Editing a minibinder against a Stenotrophomonas DUF4189 domain-containing protein

Target sequence: MFGGGGAAFAEGRCPPGQYPIGGQGAGGCAPIPAGGSGAESPRPTGRWIKTWGAFAASPSGIAGAASGWRKKADAGSAAVRSCSDAGGRDCQVKFTYKNQCATAAVLNAGAGGTFYSAAATKEEAAGLSLAQCRAASKRTCEVVMSNCTEPEFEKF

Starting binder, the first template: MSSSEEREFRRMFRAFQRRMLREQIRMMRRAGGFMSAEQMQEFQEKYNKETDKFFDAYEEYQKRKA

Backbone model:
């Protein structure tokens, strides 16, 4: 039935059309979704830059956010500025995240605690923040902040 | 820049992120459904390292394709 075996090479690189997945050196390769046959094999025209987002808040509960910053510290500073511009005093960075979405969930009014999470989508991040909030208190929770930061294309 | 190049990257990156989300959920389950701020930060650092590997692999893929 199966008489021949193709040789599988245990290299650190993937064949054309695939990319590495999983942990260090032990992962496999995943196929890139076929784009069909392009007219030409295009050369790269730029690179993708990783970006940071951040949430900031004041002790009074005024909040700020930023996304699209190439440096973590700059995202934090921009979030603090956003918080200050909204009227917050003594704003501080509360959460930073990179190349994903993030949310903050709180207990219902007057309960305290803010629960931050990050995930690939706003919906998934919200689910995680709400789960964290509910696990901590067993009370009703609501998402009060949601933002994303995406990789940015920079042309050569 | 071609829009097919952007769509290709977005598809690959989304697949990578979906895998990382599954790992994050497994970590939360092991912690009993609640992760401390320290555990969340630990996962974020892992996510950042894996993202660097993804970006490196994508650049290598693009070089081979060209």
């Amino acid at each position: 039935m199966f008489g021949g075996g193709g040789a599988a090479f245990a290299e650190g690189r993937c064949p054309p059309g695939q990319y590495p997945i999983g942990g260090q050196g032990a992962g496999g390769c995943a196929p890139i979704p076929a784009g069909g046959s392009g007219a030409e094999s295009p050369r790269p025209t730029g690179r993708w830059i990783k970006t940071w987002g951040a949430f900031a808040a004041s002790p009074s509960g005024i909040a700020g956010a930023a996304s699209g910053w190439r440096k973590k510290a700059d995202a934090g500073s921009a979030a603090v500025r956003s918080c200050s511009d909204a009227g917050g005093r003594d704003c501080q960075v509360k959460f930073t995240y990179k190349n994903q979405c993030a949310t903050a969930a709180v207990l219902n009014a007057g309960a305290g605690g803010t629960f931050y999470s990050a995930a690939a989508t706003k919906e998934e991040a919200a689910g995680l923040s709400l789960a964290q909030c509910r696990a901590a208190s067993k009370r009703t929770c609501e998402v009060v902040m949601s933002n994303c930061t995406e990789p940015e294309f920079e042309k050569f | 820049m071609s829009s097919s190049e952007e769509r290709e990257f977005r598809r690959m990156f989304r697949a990578f992120q979906r895998r990382m989300l599954r790992e994050q959920i497994r970590m939360m389950r092991r912690a009993g459904g609640f992760m401390s701020a320290e555990q969340m930060q630990e996962f974020q650092e892992k996510y950042n390292k894996e993202t660097d590997k993804f970006f490196d692999a994508y650049e290598e893929y693009q070089k081979r394709k060209a």

Every structure and effect on binding described here is a prediction model's plausible guess, and none has been measured.

1. Problem: What does Ala15→Glu do in the binder's first helix? Solution: Predicted affinity is about the same, and the template stays. Alanine only grazes target Tyr19, and glutamate finds no lasting partner. Binder Gln62 loses contact with target Pro44, at no evident cost.

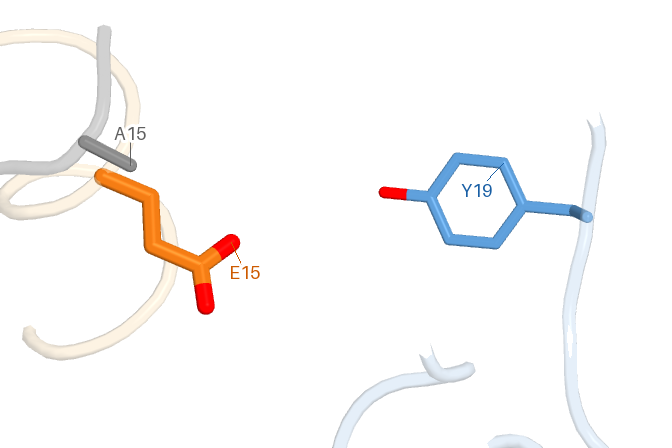
Ala15→Glu beside target Tyr19, with the old side chain gray, the new one orange and the target blue. Only one of the repeated predictions is pictured each time, with dashes for its possible hydrogen bonds; the text counts only contacts that most of the models share.

2. Problem: How does Ala57→Pro fare in the second helix? Solution: The mutant underperforms in silico and is dropped. Neither residue steadily touches the target, but the binder shifts: its Tyr58 meets target Pro44 while its Ala66 leaves target Arg43. Proline cannot donate a backbone hydrogen bond, so it may distort the helix.

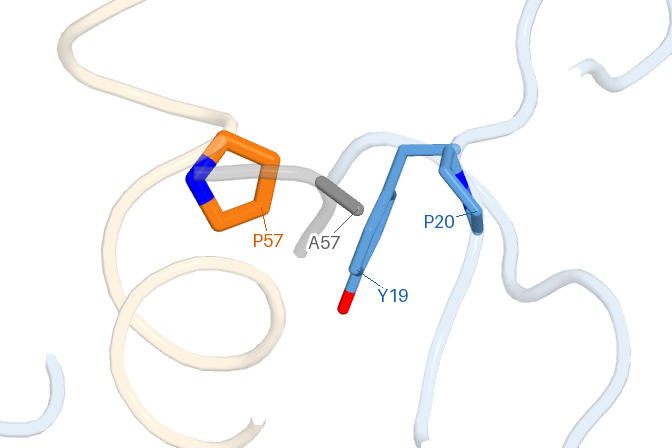
Ala57→Pro with target Tyr19 and Pro20.

3. Problem: What follows from Phe9→Met in the first helix? Solution: The mutant is expected to be a weaker binder. Phenylalanine rests against target Trp48 and Pro151, whereas methionine keeps only Trp48. The pose shifts, and other losses include the hydrogen bond from binder Glu5 to target Thr45. A flat ring probably spans this patch better than a flexible chain, and Phe9 stays.

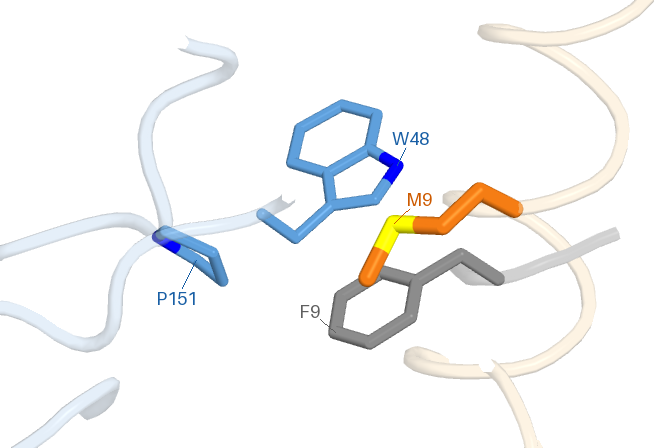
Phe9→Met with target Trp48 and Pro151.

4. Problem: What about Gln17→Ile, further along that helix? Solution: Predicted affinity is lower, so glutamine remains. Both residues touch target Ala120, but isoleucine's hydrocarbon side chain cannot keep the hydrogen bond to the backbone of target Asn99, a likely cause of the decline. Binder Gln24 also lets go of target Ala118 and Leu128, although binder Tyr47 gains a hydrogen bond to the backbone of target Lys98.

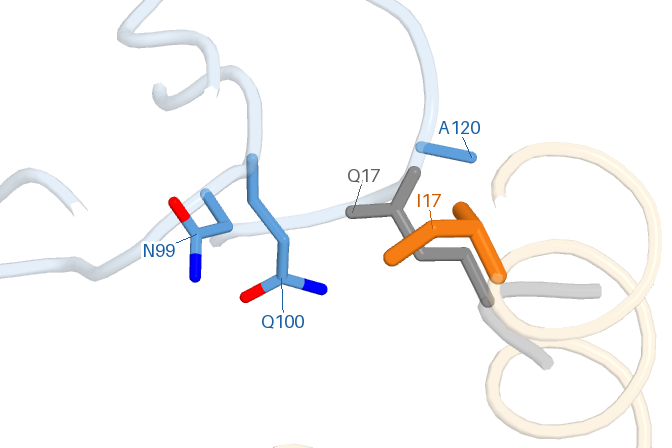
Gln17→Ile with target Asn99, Gln100 and Ala120.

5. Problem: How does Phe9→Met/Arg64→Gln, with an edit in each helix, compare with the template? Solution: It comes out behind in the prediction and is set aside. Gln64 settles against target Pro33, where arginine merely brushed target Pro16. Met9 again keeps target Trp48 without Pro151, the pose shifts, and binder Gln24 loses target Ala118 and Leu128. Since Phe9→Met was unfavorable alone, the missing ring is the likelier cause.

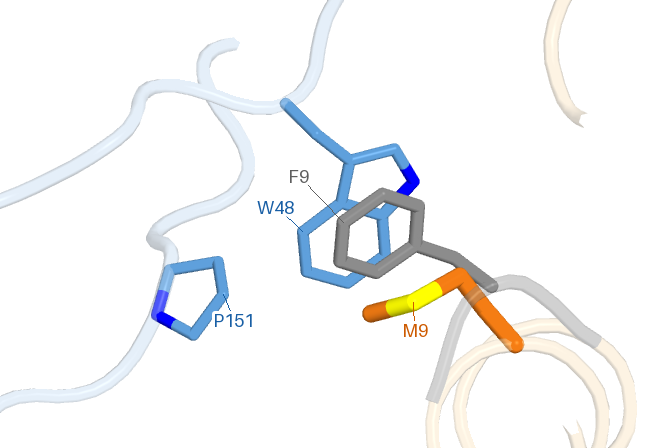
The Phe9→Met edit of this pair, with target Trp48 and Pro151.

6. Problem: What happens with Phe13→Tyr/Gln44→Trp, again spanning both helices? Solution: Predicted affinity is far lower, and neither edit is kept. In the template, Phe13 touches target Pro151 and Gln44 hydrogen-bonds to target Gln100. The mutant cannot be placed reliably on the target. The added hydroxyl or the bulky indole could crowd the interface, but the pair does not separate their effects.

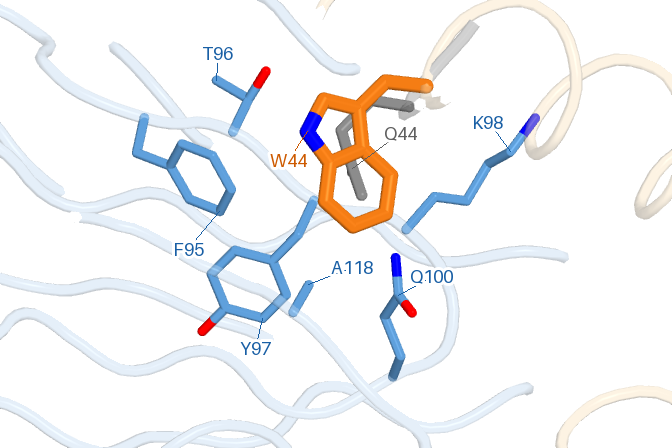
Gln44→Trp with target Phe95, Tyr97, Gln100 and Ala118 among the residues drawn.

7. Problem: What is the effect of Phe55→Met in the second helix? Solution: The edit is expected to reduce affinity and is discarded. Phenylalanine lies against target Trp48, Lys50 and Pro151, and methionine gives up Pro151. New contacts from binder Glu50 to target Gly22 and binder Ala57 to target Tyr19 do not compensate. As at binder position 9, a ring seems better at covering tryptophan and proline together.

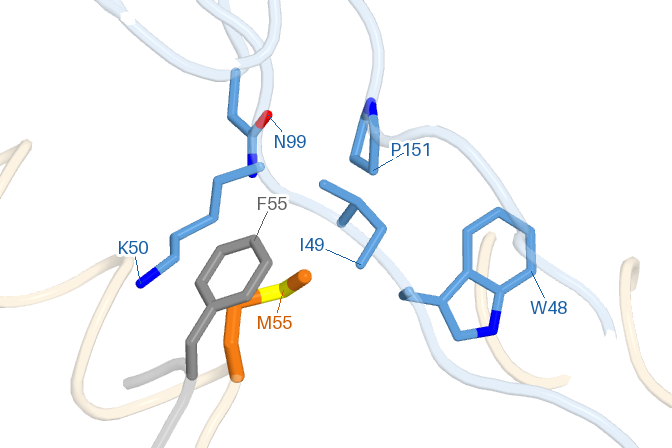
Phe55→Met with target Trp48, Ile49, Lys50, Asn99 and Pro151.

8. Problem: Where does Lys53→Ala, also in the second helix, leave the design? Solution: It comes out roughly level in the prediction, and the template is unchanged. Neither residue has a steady partner on the target, which suggests that this charge matters little to the interface.

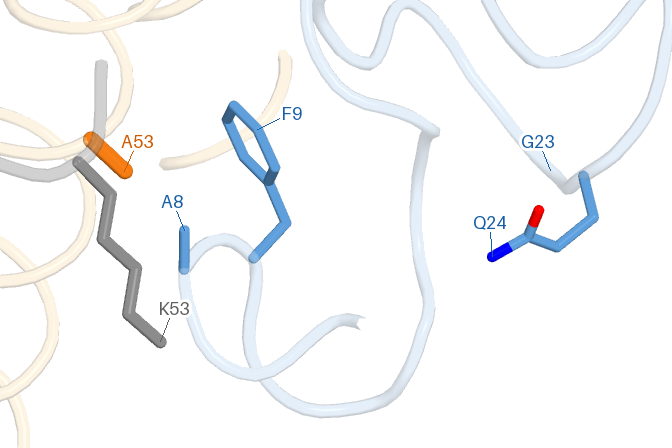
Lys53→Ala with the target's Ala8, Phe9, Gly23 and Gln24.

9. Problem: What comes of Glu23→Met/Lys65→Arg, in the first helix and at the end of the second? Solution: The mutant is expected to be a stronger binder and becomes the template. Position 23 has no lasting target contact before or after. Lys65 grazes target Ser41, while arginine also skims target Gly36, Gly38 and Glu40. Binder Glu5 gains a hydrogen bond to the backbone of target Thr45, and binder Tyr58 leaves target Trp48. Neither edit can be credited alone.

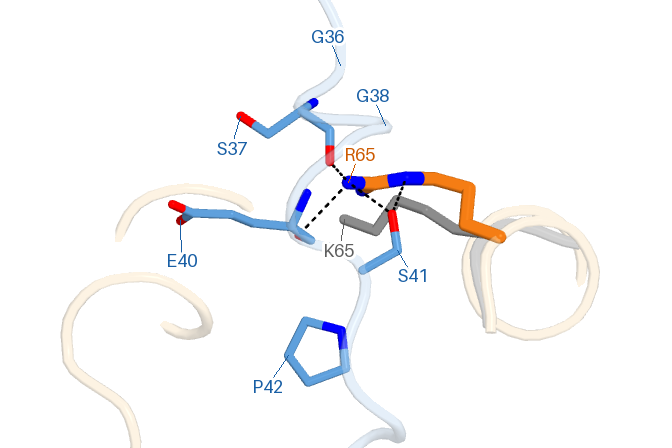
Lys65→Arg with target residues including Gly36, Gly38, Glu40 and Ser41.

10. Problem: How does this template respond to Arg19→Gln in the first helix? Solution: Predicted affinity hardly moves, and the edit is not adopted. Glutamine keeps arginine's contacts with target Ile21 and Ala30, and also touches target Cys29 and hydrogen-bonds to its backbone. As the pose shifts, gains include binder Phe34 against target Ala131, but binder Met12 and Tyr61 leave target Ile32. The changes may simply cancel.

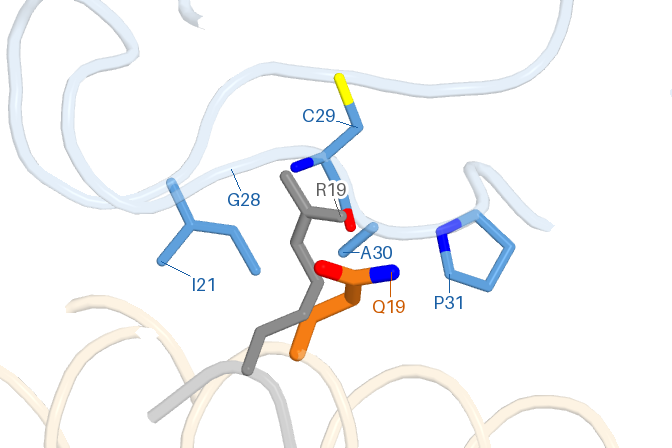
Arg19→Gln with target Ile21 and Gly28 through Pro31.

11. Problem: What does Gln24→Trp do in the same helix? Solution: The mutant underperforms in silico by a wide margin, so Gln24 stays. Glutamine hydrogen-bonds to the backbone of target Ala118, in a strand. With tryptophan, no dependable binding arrangement emerges. The large ring probably neither fits here nor reproduces the amide's bond.

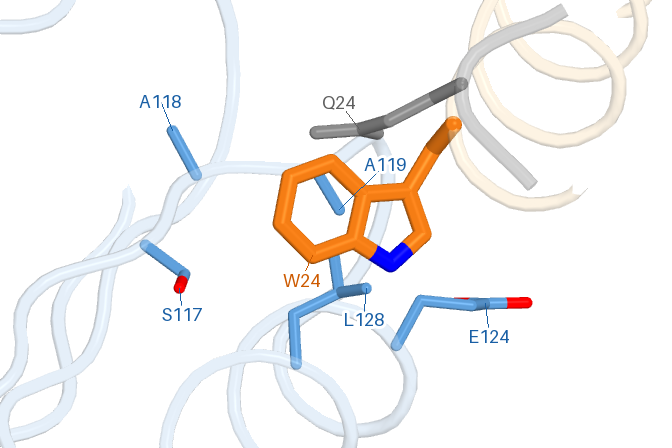
Gln24→Trp laid onto the template's pose, with target Ser117, Ala118, Ala119, Glu124 and Leu128.

12. Problem: And Asn48→Gln in the second helix? Solution: Predicted affinity is lower, and asparagine is retained. Both amides lie against target Lys98. Binder Glu50 gains target Ile21 and binder Phe55 gains target Asn99, but binder Gln24 loses its hydrogen bond to the backbone of target Ala118. The longer side chain may disturb the fit some distance away.

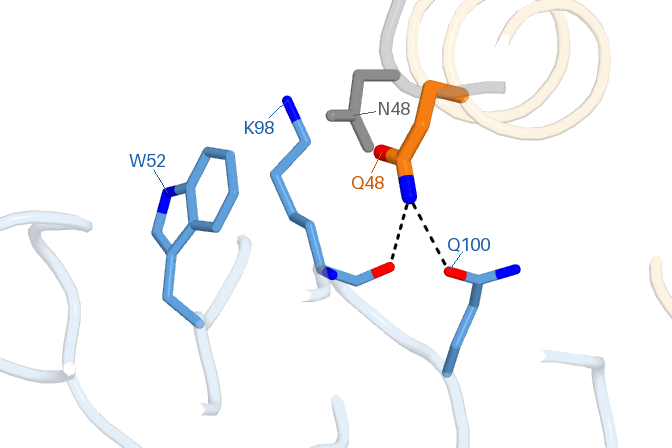
Asn48→Gln with target Trp52, Lys98 and Gln100.

13. Problem: What follows from Ser3→Asp near the start of the first helix? Solution: The mutant comes out behind in the prediction and is dropped. The pose shifts, yet neither residue steadily touches the target, so the contacts leave this result unexplained.

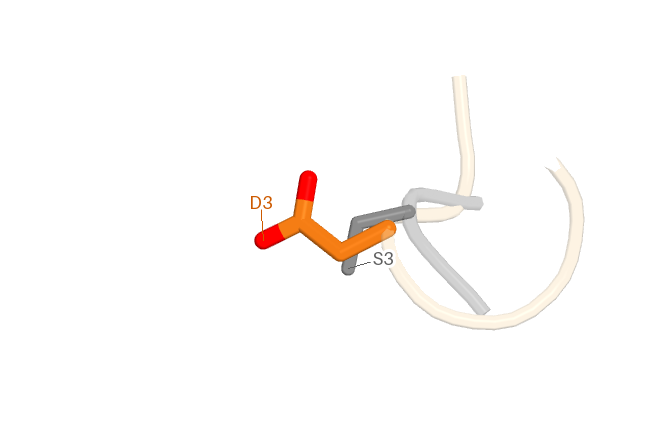
Ser3→Asp, with no target residue near enough to be drawn.

14. Problem: How does Arg10→His/Gln17→Asp fare, with both edits in the first helix? Solution: It is expected to be a much weaker binder and is not kept. In the template, Arg10 leans on target Trp48 and forms a salt bridge with target Glu150, while Gln17 touches target Ala120 and bonds to the backbone of target Asn99. The mutant has no trustworthy placement. Both replacements are shorter and may miss those partners, though their shares of the loss are unknown.

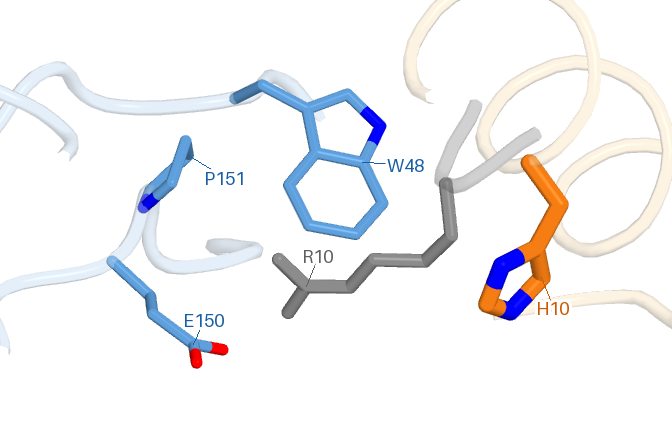
Arg10→His laid onto the template's pose, with target Trp48, Glu150 and Pro151.

15. Problem: What does Arg10→Ala do on its own? Solution: It is expected to reduce affinity sharply, and the template stands. Alanine has neither the length to cover target Trp48 nor the charge to pair with target Glu150, and the binder's position becomes uncertain. Histidine is also shorter than arginine and mostly neutral, so both mutants fit a preference for a long, positive side chain.

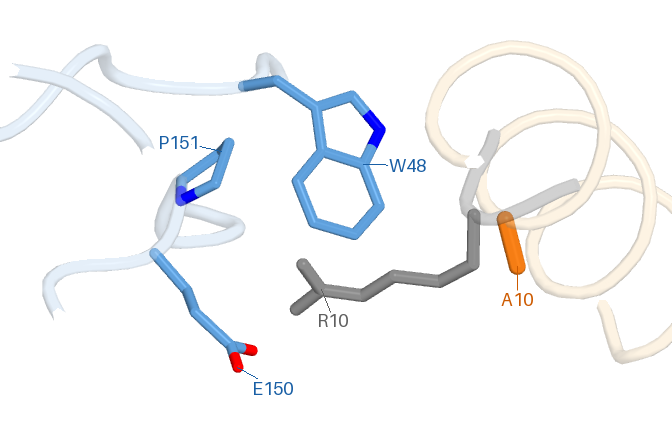
Arg10→Ala superimposed on the template's pose, with target Trp48, Glu150 and Pro151.

16. Problem: What is the effect of Gln44→Lys in the second helix? Solution: The mutant comes out far behind in the prediction and is discarded. Glutamine hydrogen-bonds to target Gln100, whereas the lysine mutant yields no reliable complex. An amide can donate and accept hydrogen bonds, while lysine only donates and adds a charge. Together with the earlier pair containing Trp44, this suggests a site suited to a modest, neutral amide.

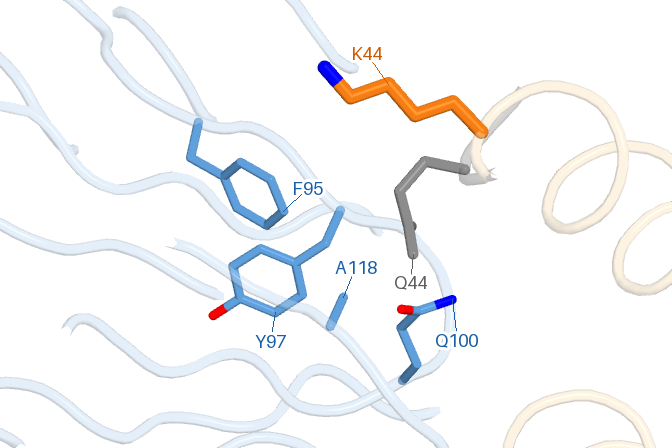
Gln44→Lys laid onto the template's pose, with target Phe95, Tyr97, Gln100 and Ala118.

17. Problem: What happens with Arg19→Asn in the first helix? Solution: The mutant outperforms the template in silico and replaces it. Arginine rests on target Ile21 and Ala30, whereas asparagine only brushes Ile21. The pose shifts and binder Phe54 leaves target Tyr19, so the contacts do not account for the gain. Charge removal alone seems insufficient too, because glutamine here made little difference.

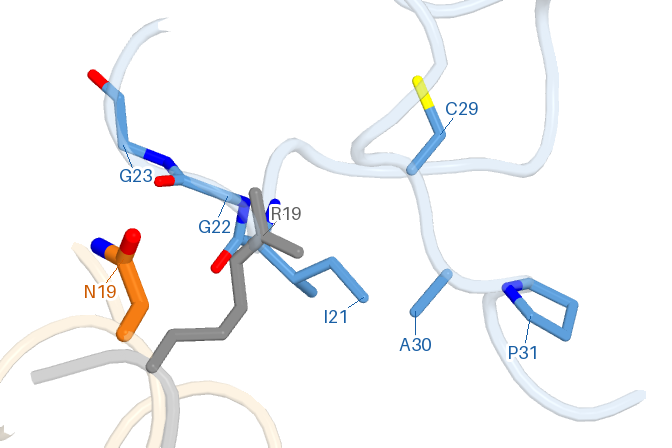
Arg19→Asn with target Ile21 through Gly23 and Cys29 through Pro31.

18. Problem: What comes of Thr51→Asp in the second helix? Solution: The edit is expected to enhance affinity and joins the template. Threonine simply touches target Asn99. Aspartate keeps that contact, hydrogen-bonds to Asn99, and lies against target Lys98 in a salt bridge. Binder Asn48 adds a backbone hydrogen bond to target Lys98, binder Phe13 reaches target Asn99, and binder Phe54 regains target Tyr19. A carboxylate appears well matched to the neighboring amine and amide.

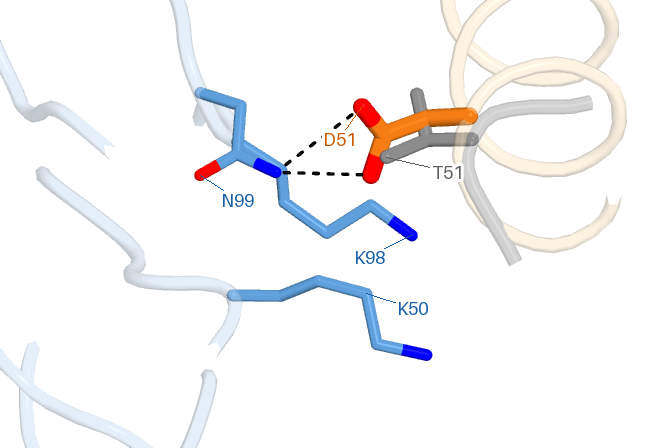
Thr51→Asp with target Lys50, Lys98 and Asn99.

19. Problem: How does Leu21→Arg fare in the first helix? Solution: Predicted affinity is far lower, so leucine stays. Leucine nestles against target Glu124. Arginine forms a salt bridge with that same residue, but the binder takes a different pose. The longer, charged side chain may be incompatible with the original fit, so a new salt bridge need not mean a better interface.

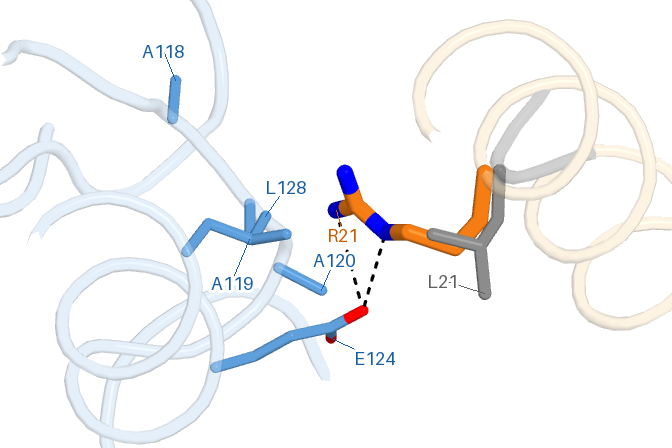
Leu21→Arg with the old binder laid onto the new pose, beside target Ala118 through Ala120, Glu124 and Leu128.

The best design carries Arg19→Asn/Glu23→Met/Thr51→Asp/Lys65→Arg. It is expected to be a much stronger binder than the starting design, and its interface is predicted with confidence.

Final sequence: MSSSEEREFRRMFRAFQRNMLRMQIRMMRRAGGFMSAEQMQEFQEKYNKEDDKFFDAYEEYQKRRA

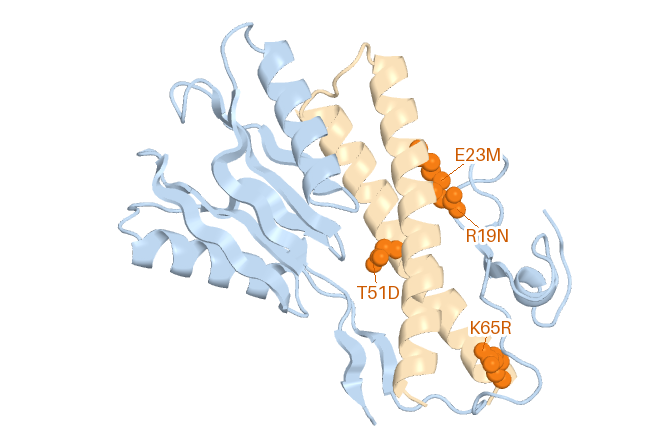
The whole final complex, with the target pale blue, the binder pale orange and the side chains that differ from the start as orange spheres.

What does this target want from a binder? The predictions favor aromatic rings at binder positions 9 and 55, covering target Trp48 and Pro151. They also favor arginine at 10, although its contacts are not among the steady ones in the final complex. Around target Lys50, Lys98 and Asn99, they favor short acidic or polar side chains: binder Asp51 and Asn48, alongside the untested Asp52. Binder glutamines 17, 24 and 44 supply hydrogen bonds to the target's Asn99 backbone, Ala118 backbone and Gln100, respectively, and leucine suits binder position 21. Binder Asn19 and the Met23/Arg65 pair are favored for less clear reasons.

The predictions argue against trading those rings for methionine, shortening Arg10, lengthening Asn48, or replacing the bonding glutamines with bulky, hydrophobic or charged residues. They also disfavor arginine at binder position 21, proline at 57 and aspartate at 3.